# Fitting a nanobody to an NAD(P)H-binding protein

How does a binder grip a surface that is partly greasy and partly polar? This site on an NAD(P)H-binding protein from Corallococcus exiguus mixed hydrophobic side chains with loops offering backbone hydrogen bonds, and burying a polar group without a partner costs energy. All structures and binding effects here were computed predictions, never measurements.

The target: MMRILVIGAAGNTGRPIAEGLTAEGFTVRTATRDTRPPVTAAEHVRFDWADLSTHRPALEGVDRMYVLAPALVEDPSVLMIPVLERALAGGVRRVVLLSASVVPEEGPGLGKVHHFLRGHVSEWSVLQPSWFMQNFISPVHHHHASLRRDGRLVTATGQGRVGFVDAEDIAAVGVRALADAKSHDTAQVITG

The starting nanobody: EVQLQASGGGFVQPGGSLRLSCAASGATFLYSIMGWFRQAPGKEREFVSAILDLPGTRHYYADSVKGRFTISRDNSKNTVYLQMNSLRAEDTATYYCAWARILGDNVDEIYWGQGTQVTVSS

Structure prediction before any mutation:
Amino acid sequence: MMRILVIGAAGNTGRPIAEGLTAEGFTVRTATRDTRPPVTAAEHVRFDWADLSTHRPALEGVDRMYVLAPALVEDPSVLMIPVLERALAGGVRRVVLLSASVVPEEGPGLGKVHHFLRGHVSEWSVLQPSWFMQNFISPVHHHHASLRRDGRLVTATGQGRVGFVDAEDIAAVGVRALADAKSHDTAQVITG
Amino acid sequence: EVQLQASGGGFVQPGGSLRLSCAASGATFLYSIMGWFRQAPGKEREFVSAILDLPGTRHYYADSVKGRFTISRDNSKNTVYLQMNSLRAEDTATYYCAWARILGDNVDEIYWGQGTQVTVSS
């Protein structure tokens, strides 16, 4: 039975990845910082990159995993690489990383994780979406901006998404990278 | 909790200069975007300039400010600056700084500072 760990399964890419893998008949373990599962999946665990007690329960019996950086951590490699080493030792054979198009493989921070995967993981993929630039600097960026209680605003274009990569497009690539029998073993820039 | 403190606005004559500052706390800077937007009364908020903190730092400017405004960053103070030269009446607006991270799958979250007023008039 193929078990796939989806870290960040409540997020914009993680949720549709977990749902897509479940629809294809995989045993999906969702992992978030919340004890409540974000979607219907076979299993759910609480996972925090900085909380060692959450790592072993998340990694037990996992064959493939989807990973993304912890929020608000300047150098995520310090937290991520030790967990990935433990995952590989425990039998994980495929790792799919959410990165970004502006992150060079041998660059600081997440680039070190990208480099680690290429050098140490037999089945690897790195997703490099370019969505952040258009979402931030586009003249239409602020037409439909939204705010949270902390002042966060979410925006969409009034005439559709010009030059933007949709989270669903990124998730579709992620599902293929995790589900395909033949590993992709590549870094893929995802553009709209 | 990301917090942005914008300052440096004021009253200036056409042709003059001002420097805006945006100090950040709680934000990470590697693989992030900080920038400036402005909003004149009755108009939509528009992009002015942005700086990406990545290897080979990149700077972006709206066409209306290219050659007159310069965005820069002081790593030691977690602060981004907008040097505004050759100011014109049409630069009059409330200026807002913004921060967004590039990494992760919630890249549509933009954090806003409070505005600082820039008024360019004879």

Numbering runs sequentially along each chain, without an antibody scheme. Initially, the binder's CDR1 lay against the target's L72–E74 loop and P108, CDR2 and the framework met the target's M133 and I137, and CDR3 reached the target's G11–G14. Each variant was built on and compared with the working design, the best so far, and its replacements were kept only if it scored higher.

## 1. L30Y/Y31R/A100L

L30Y/Y31R in CDR1, with A100L in CDR3, gave much lower predicted affinity. The binder's L30 and Y31 had rested on the target's P108, and its A100 on the target's F136. Added charge or bulk may have disturbed these hydrophobic contacts, but no reliable pose emerged to show how.

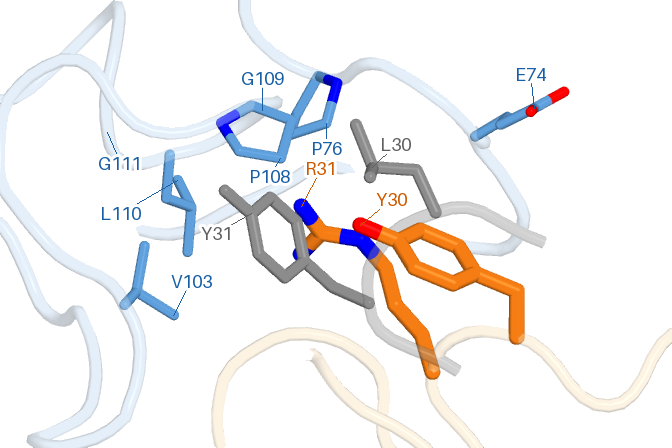
Y31R and L30Y near the target's E74, V103 and P108, with old side chains gray, new ones orange and target residues blue. Each close-up shows one of several predicted models, with close polar atoms joined by dashes; the description keeps to bonds found in a majority of the models.

## 2. Y31F/L54F/G104Y

Y31F/L54F/G104Y, one replacement per CDR, was predicted to bind more tightly and became the working design. The pose shifted, and the binder's residue 31, now lacking its hydroxyl, left the target's V103, P104 and P108 for L72, V73 and E74. The binder's F54 added the target's V103 and F132 to its V102 contact. Where glycine had only grazed the surface, the binder's Y104 met the target's A69, L98 and L110. Broader hydrophobic burial plausibly helped, though no single ring could take the credit.

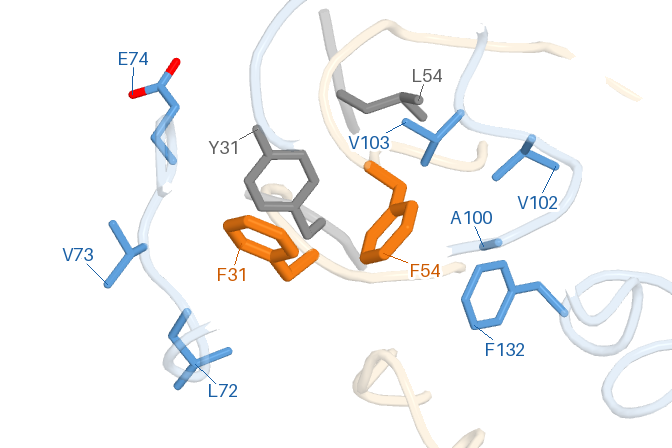
Y31F and L54F by the target's L72–E74, V102, V103 and F132, with the old binder laid onto the new pose.

## 3. L30I/I33V/I110M

L30I/I33V in CDR1, with I110M in CDR3, scored below the working design. In a shifted pose, the binder's I30 lost the target's E74, and its M110 kept the target's F136 but lost H141. The binder's V33 preserved isoleucine's contacts. Hydrophobicity was conserved throughout, so shape probably mattered.

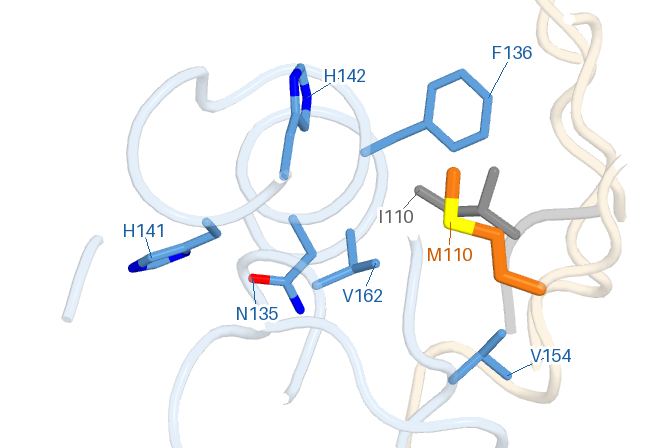
I110M near the target's F136, H141 and H142.

## 4. F31V/G35E/F54W

Predicted affinity fell sharply with F31V/G35E in CDR1 and F54W in CDR2. No dependable pose remained, so the causes were guesses. Valine shortened the binder's reach toward the target's L72–E74, glutamate put charge near the target's F136, and tryptophan enlarged a ring already against the target's F132.

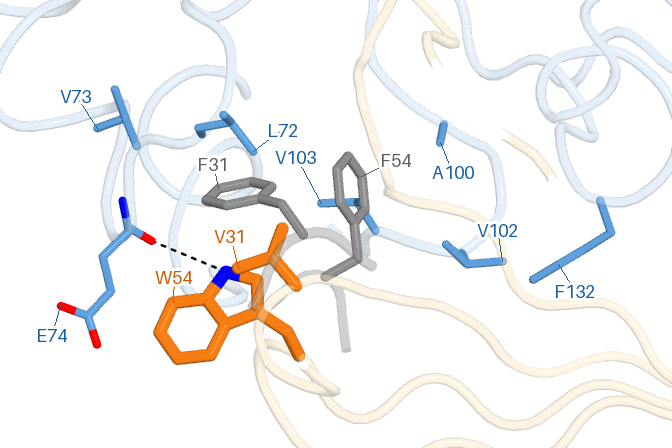
F54W and F31V with the target's L72–E74, V102, V103 and F132.

## 5. P55G/L103T

P55G in CDR2 and L103T in CDR3 were together predicted to diminish binding. Both positions touched the target only lightly, before and after. The binder's D105 gained hydrogen bonds to the target's T13, but its L52 lost the target's M133. Trading rigid proline for glycine may have loosened CDR2.

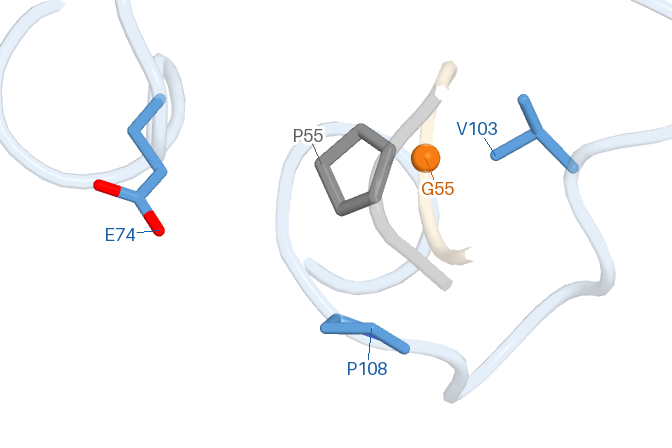
P55G near the target's E74, V103 and P108.

## 6. F31S/N106G/D108G

F31S in CDR1, with N106G/D108G in CDR3, was predicted to be very harmful, and the pose became uncertain. The binder's N106 and D108 had made little or no target contact, whereas its F31 had covered the target's L72–E74. Losing that ring was one possible cause, and a floppier CDR3 another.

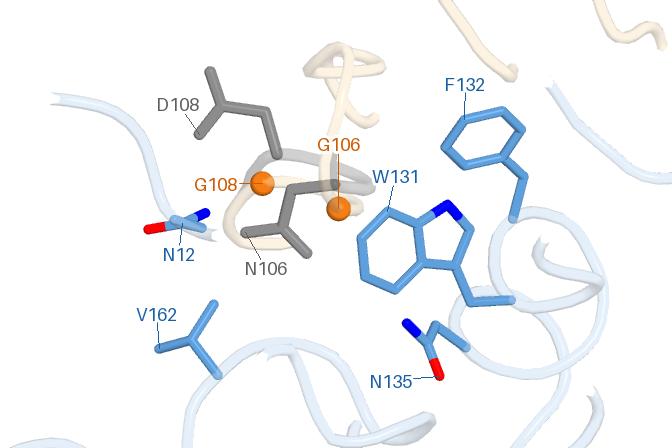
N106G and D108G near the target's N12, W131 and F132.

## 7. L103T

On its own, L103T was predicted to boost binding, and it was kept. The binder's T103, like the leucine, merely brushed the target's L72 and F132, now along with A71. Nearby, the binder's D105 gained contact with the target's G11 and hydrogen bonds to T13, so threonine may have helped CDR3 settle. By comparison, P55G looked like the liability in variant 5.

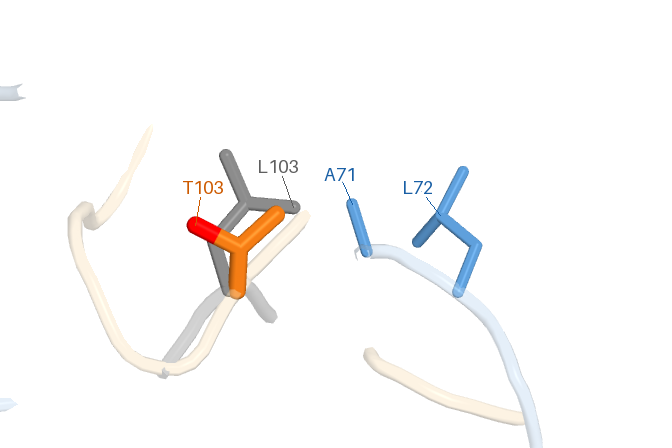
L103T beside the target's A71 and L72.

## 8. F31L/Y104W/D105P

F31L in CDR1, with Y104W/D105P in CDR3, scored far below the working design and could not be placed reliably. The binder's D105 had hydrogen-bonded to the target's N12 and T13 through side chain and backbone, and proline has neither a carboxylate nor a backbone NH. Both aromatic contacts changed too, so the blame could not be apportioned.

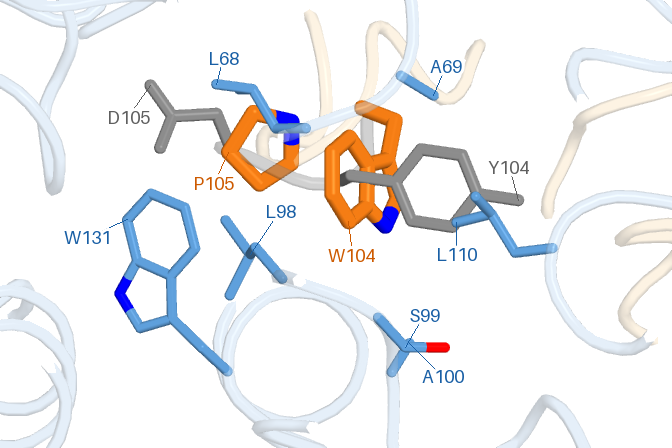
Y104W and D105P near the target's L68, A69, S99 and L110.

## 9. I33V/Y104D/D105T

I33V in CDR1, with Y104D/D105T in CDR3, was predicted to bind much more weakly. Again the pose was unresolved. Aspartate put charge where the binder's Y104 had lain against the target's A69 and L110, while threonine removed the carboxylate facing the target's N12 and T13. Either could have been costly.

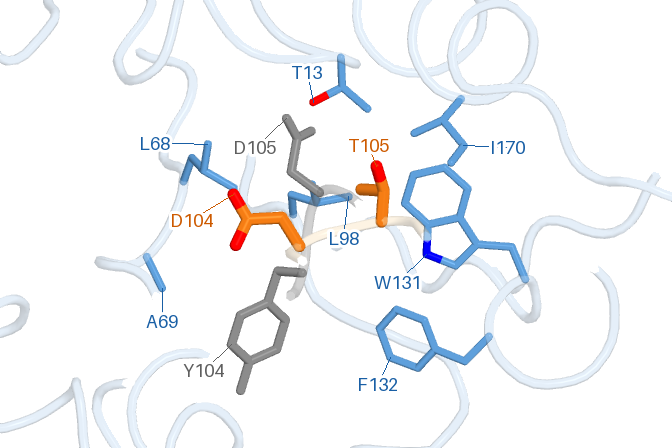
D105T and Y104D near the target's T13, L68, A69 and L98, with the variant laid onto the earlier design's pose.

## 10. M34T/I110R

Predicted affinity was higher with M34T in CDR1 and I110R in CDR3, and both were carried forward. The binder's I110 had leaned on the target's F136 and H141. Arginine still lay against that F136 and also hydrogen-bonded to the target's backbone at F136 and S138. The binder's T34 came only into faint contact, so the new bonds seemed the likelier benefit, despite lost framework contacts with the target's H142.

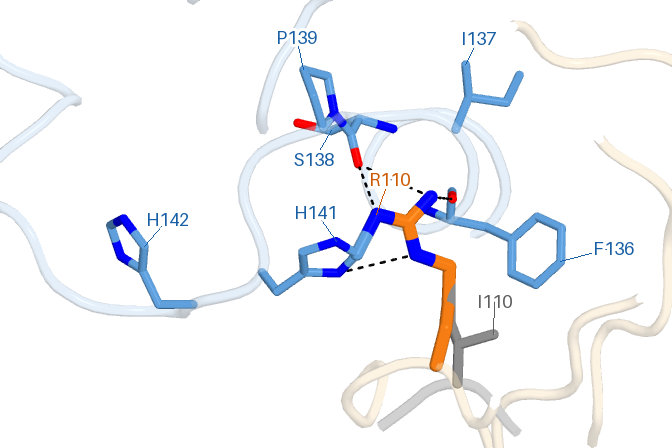
I110R beside the target's F136, S138 and H141.

## 11. A98K/I102V/N106G

A98K/I102V/N106G, all in CDR3, scored above the working design and replaced it. The binder's K98 kept alanine's contact with the target's F136 and added a hydrogen bond to its backbone, as suits a hydrocarbon stem with a charged tip. The binder's R110 left that residue and bonded to the target's N135 backbone. The binder's V102 stayed on the target's F132, while G106 gave up asparagine's bonds to the target's N12 and H143. Evidently glycine there could be tolerated.

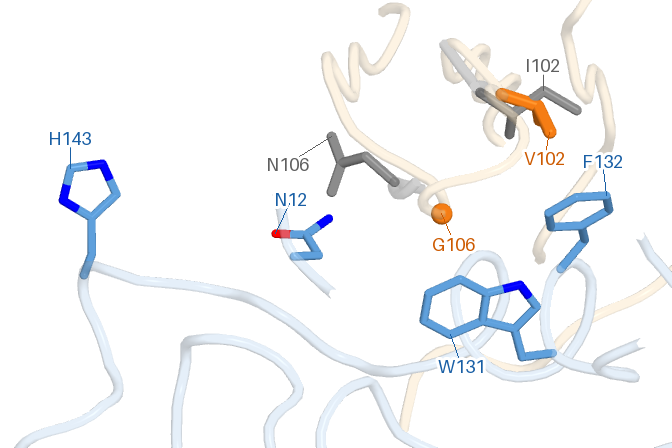
N106G and I102V near the target's N12, W131, F132 and H143.

## 12. K98I

The single replacement K98I was predicted to diminish binding greatly. Isoleucine still touched the target's F136 but could not bond to its backbone. The pose shifted, separating the binder's F37 and V107 from the target's I137 and N135, respectively. Alanine had managed without that bond, so branched bulk probably contributed as well.

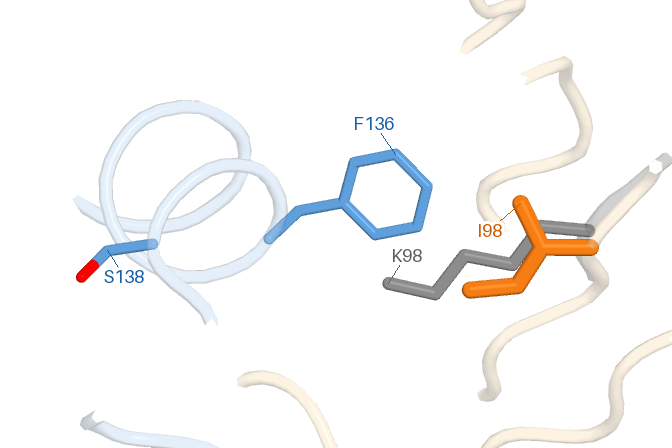
K98I beside the target's F136 and S138.

## 13. Y104R/G106W

With Y104R/G106W in CDR3, predicted affinity was far lower. The binder's R104 bonded to the target's A69 backbone but abandoned S99 and L110, and the binder's W106 pressed against the target's N12, W131 and H141. Between them, the binder's D105 lost its packing against the target's G11, N12 and L68. The new contacts may have come at that aspartate's expense.

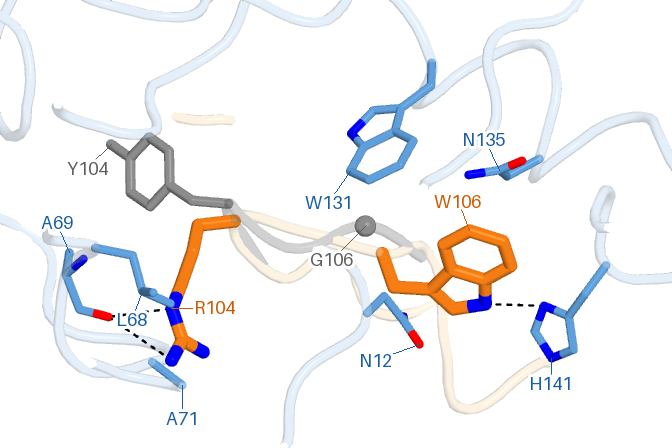
Y104R and G106W among the target's N12, A69, W131 and H141.

## 14. F31Y/A100V

F31Y in CDR1, with A100V in CDR3, was predicted to bind more weakly. The binder's Y31 lost the target's L72 and only skimmed V73, E74 and P76, suggesting that the hydroxyl fitted poorly. The binder's V100 kept alanine's contact with the target's F136, though its bulk may have contributed, since the binder's V107 lost the target's F132.

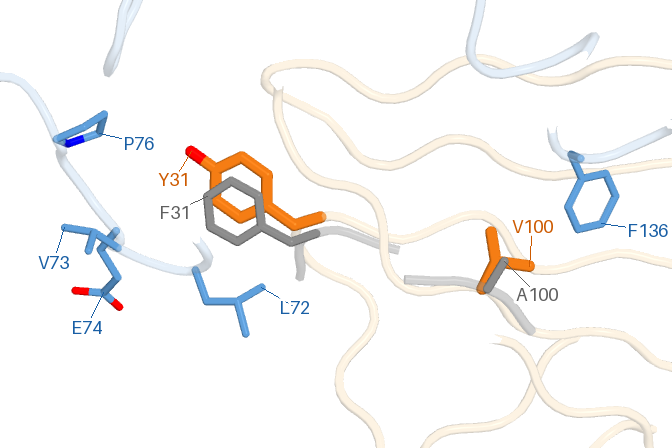
F31Y and A100V with the target's L72–E74, P76 and F136.

## 15. F31H

F31H alone was predicted to be harmful. Histidine kept the target's L72 and V73 but lost E74, and the binder's F54 lost the target's V103. Despite small gains elsewhere, a smaller, more polar ring apparently suited this patch less well.

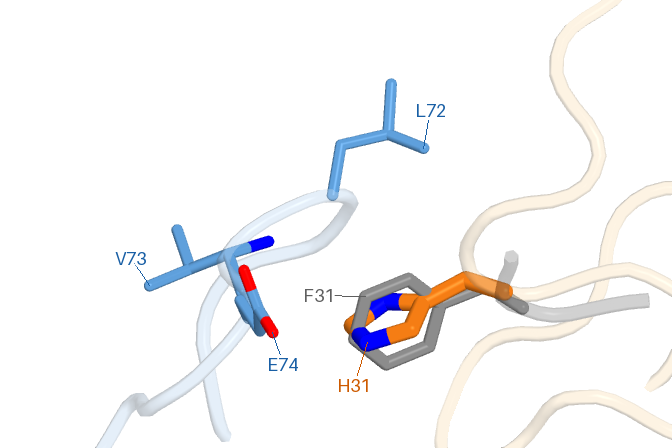
F31H against the target's L72, V73 and E74.

## 16. F31I/K98R/G106S

F31I in CDR1, with K98R/G106S in CDR3, scored far below the working design. The binder's R98 reproduced lysine's contacts with the target's F136, and its S106 stayed peripheral. Its I31, however, retained only a glancing contact with the target's V73, making the lost ring the leading suspect.

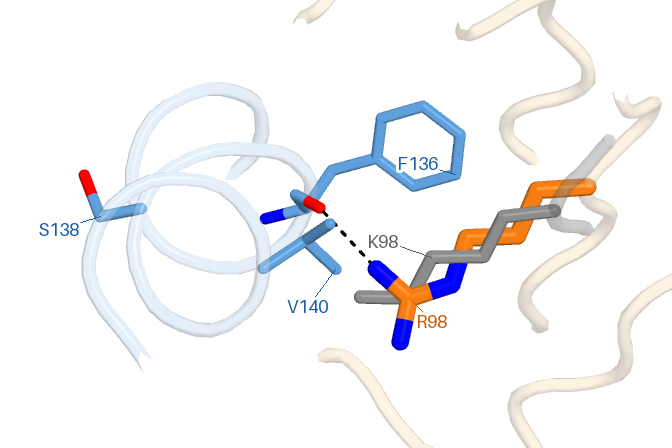
K98R beside the target's F136, S138 and V140.

## What this target wants

The best design was variant 11, carrying Y31F/M34T/L54F/A98K/I102V/L103T/G104Y/N106G/I110R. Its predicted affinity was far higher than the start's, and its interface was modelled with confidence.

Its sequence: EVQLQASGGGFVQPGGSLRLSCAASGATFLFSITGWFRQAPGKEREFVSAILDFPGTRHYYADSVKGRFTISRDNSKNTVYLQMNSLRAEDTATYYCKWARVTYDGVDERYWGQGTQVTVSS

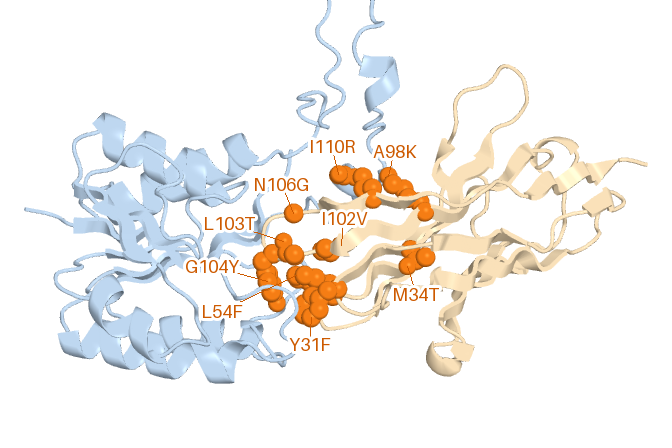
The final complex, with the target pale blue, the binder pale orange and side chains that differ from the start as orange spheres.

The predictions favored hydrophobic cover over the target's F132, M133, F136 and I137, supplied by binder residues including I33, F37, F47, A100 and V102. They also favored three rings on the binder: F31 on the target's L72–E74, F54 on its V103 and F132, and Y104 on its A69, S99 and L110.

For polar contacts, they favored partners for the target's backbone: the binder's D105 at the target's N12 and T13, and its long, basic K98 and R110 at the target's F136 and N135. Threonine was preferred to leucine at binder position 103.

The clearest things to avoid on the binder were isoleucine at 98 and histidine at 31. Judging from combined replacements, the predictions also argued against other departures from F31, glycine at 55, charge at 104 and removal of D105.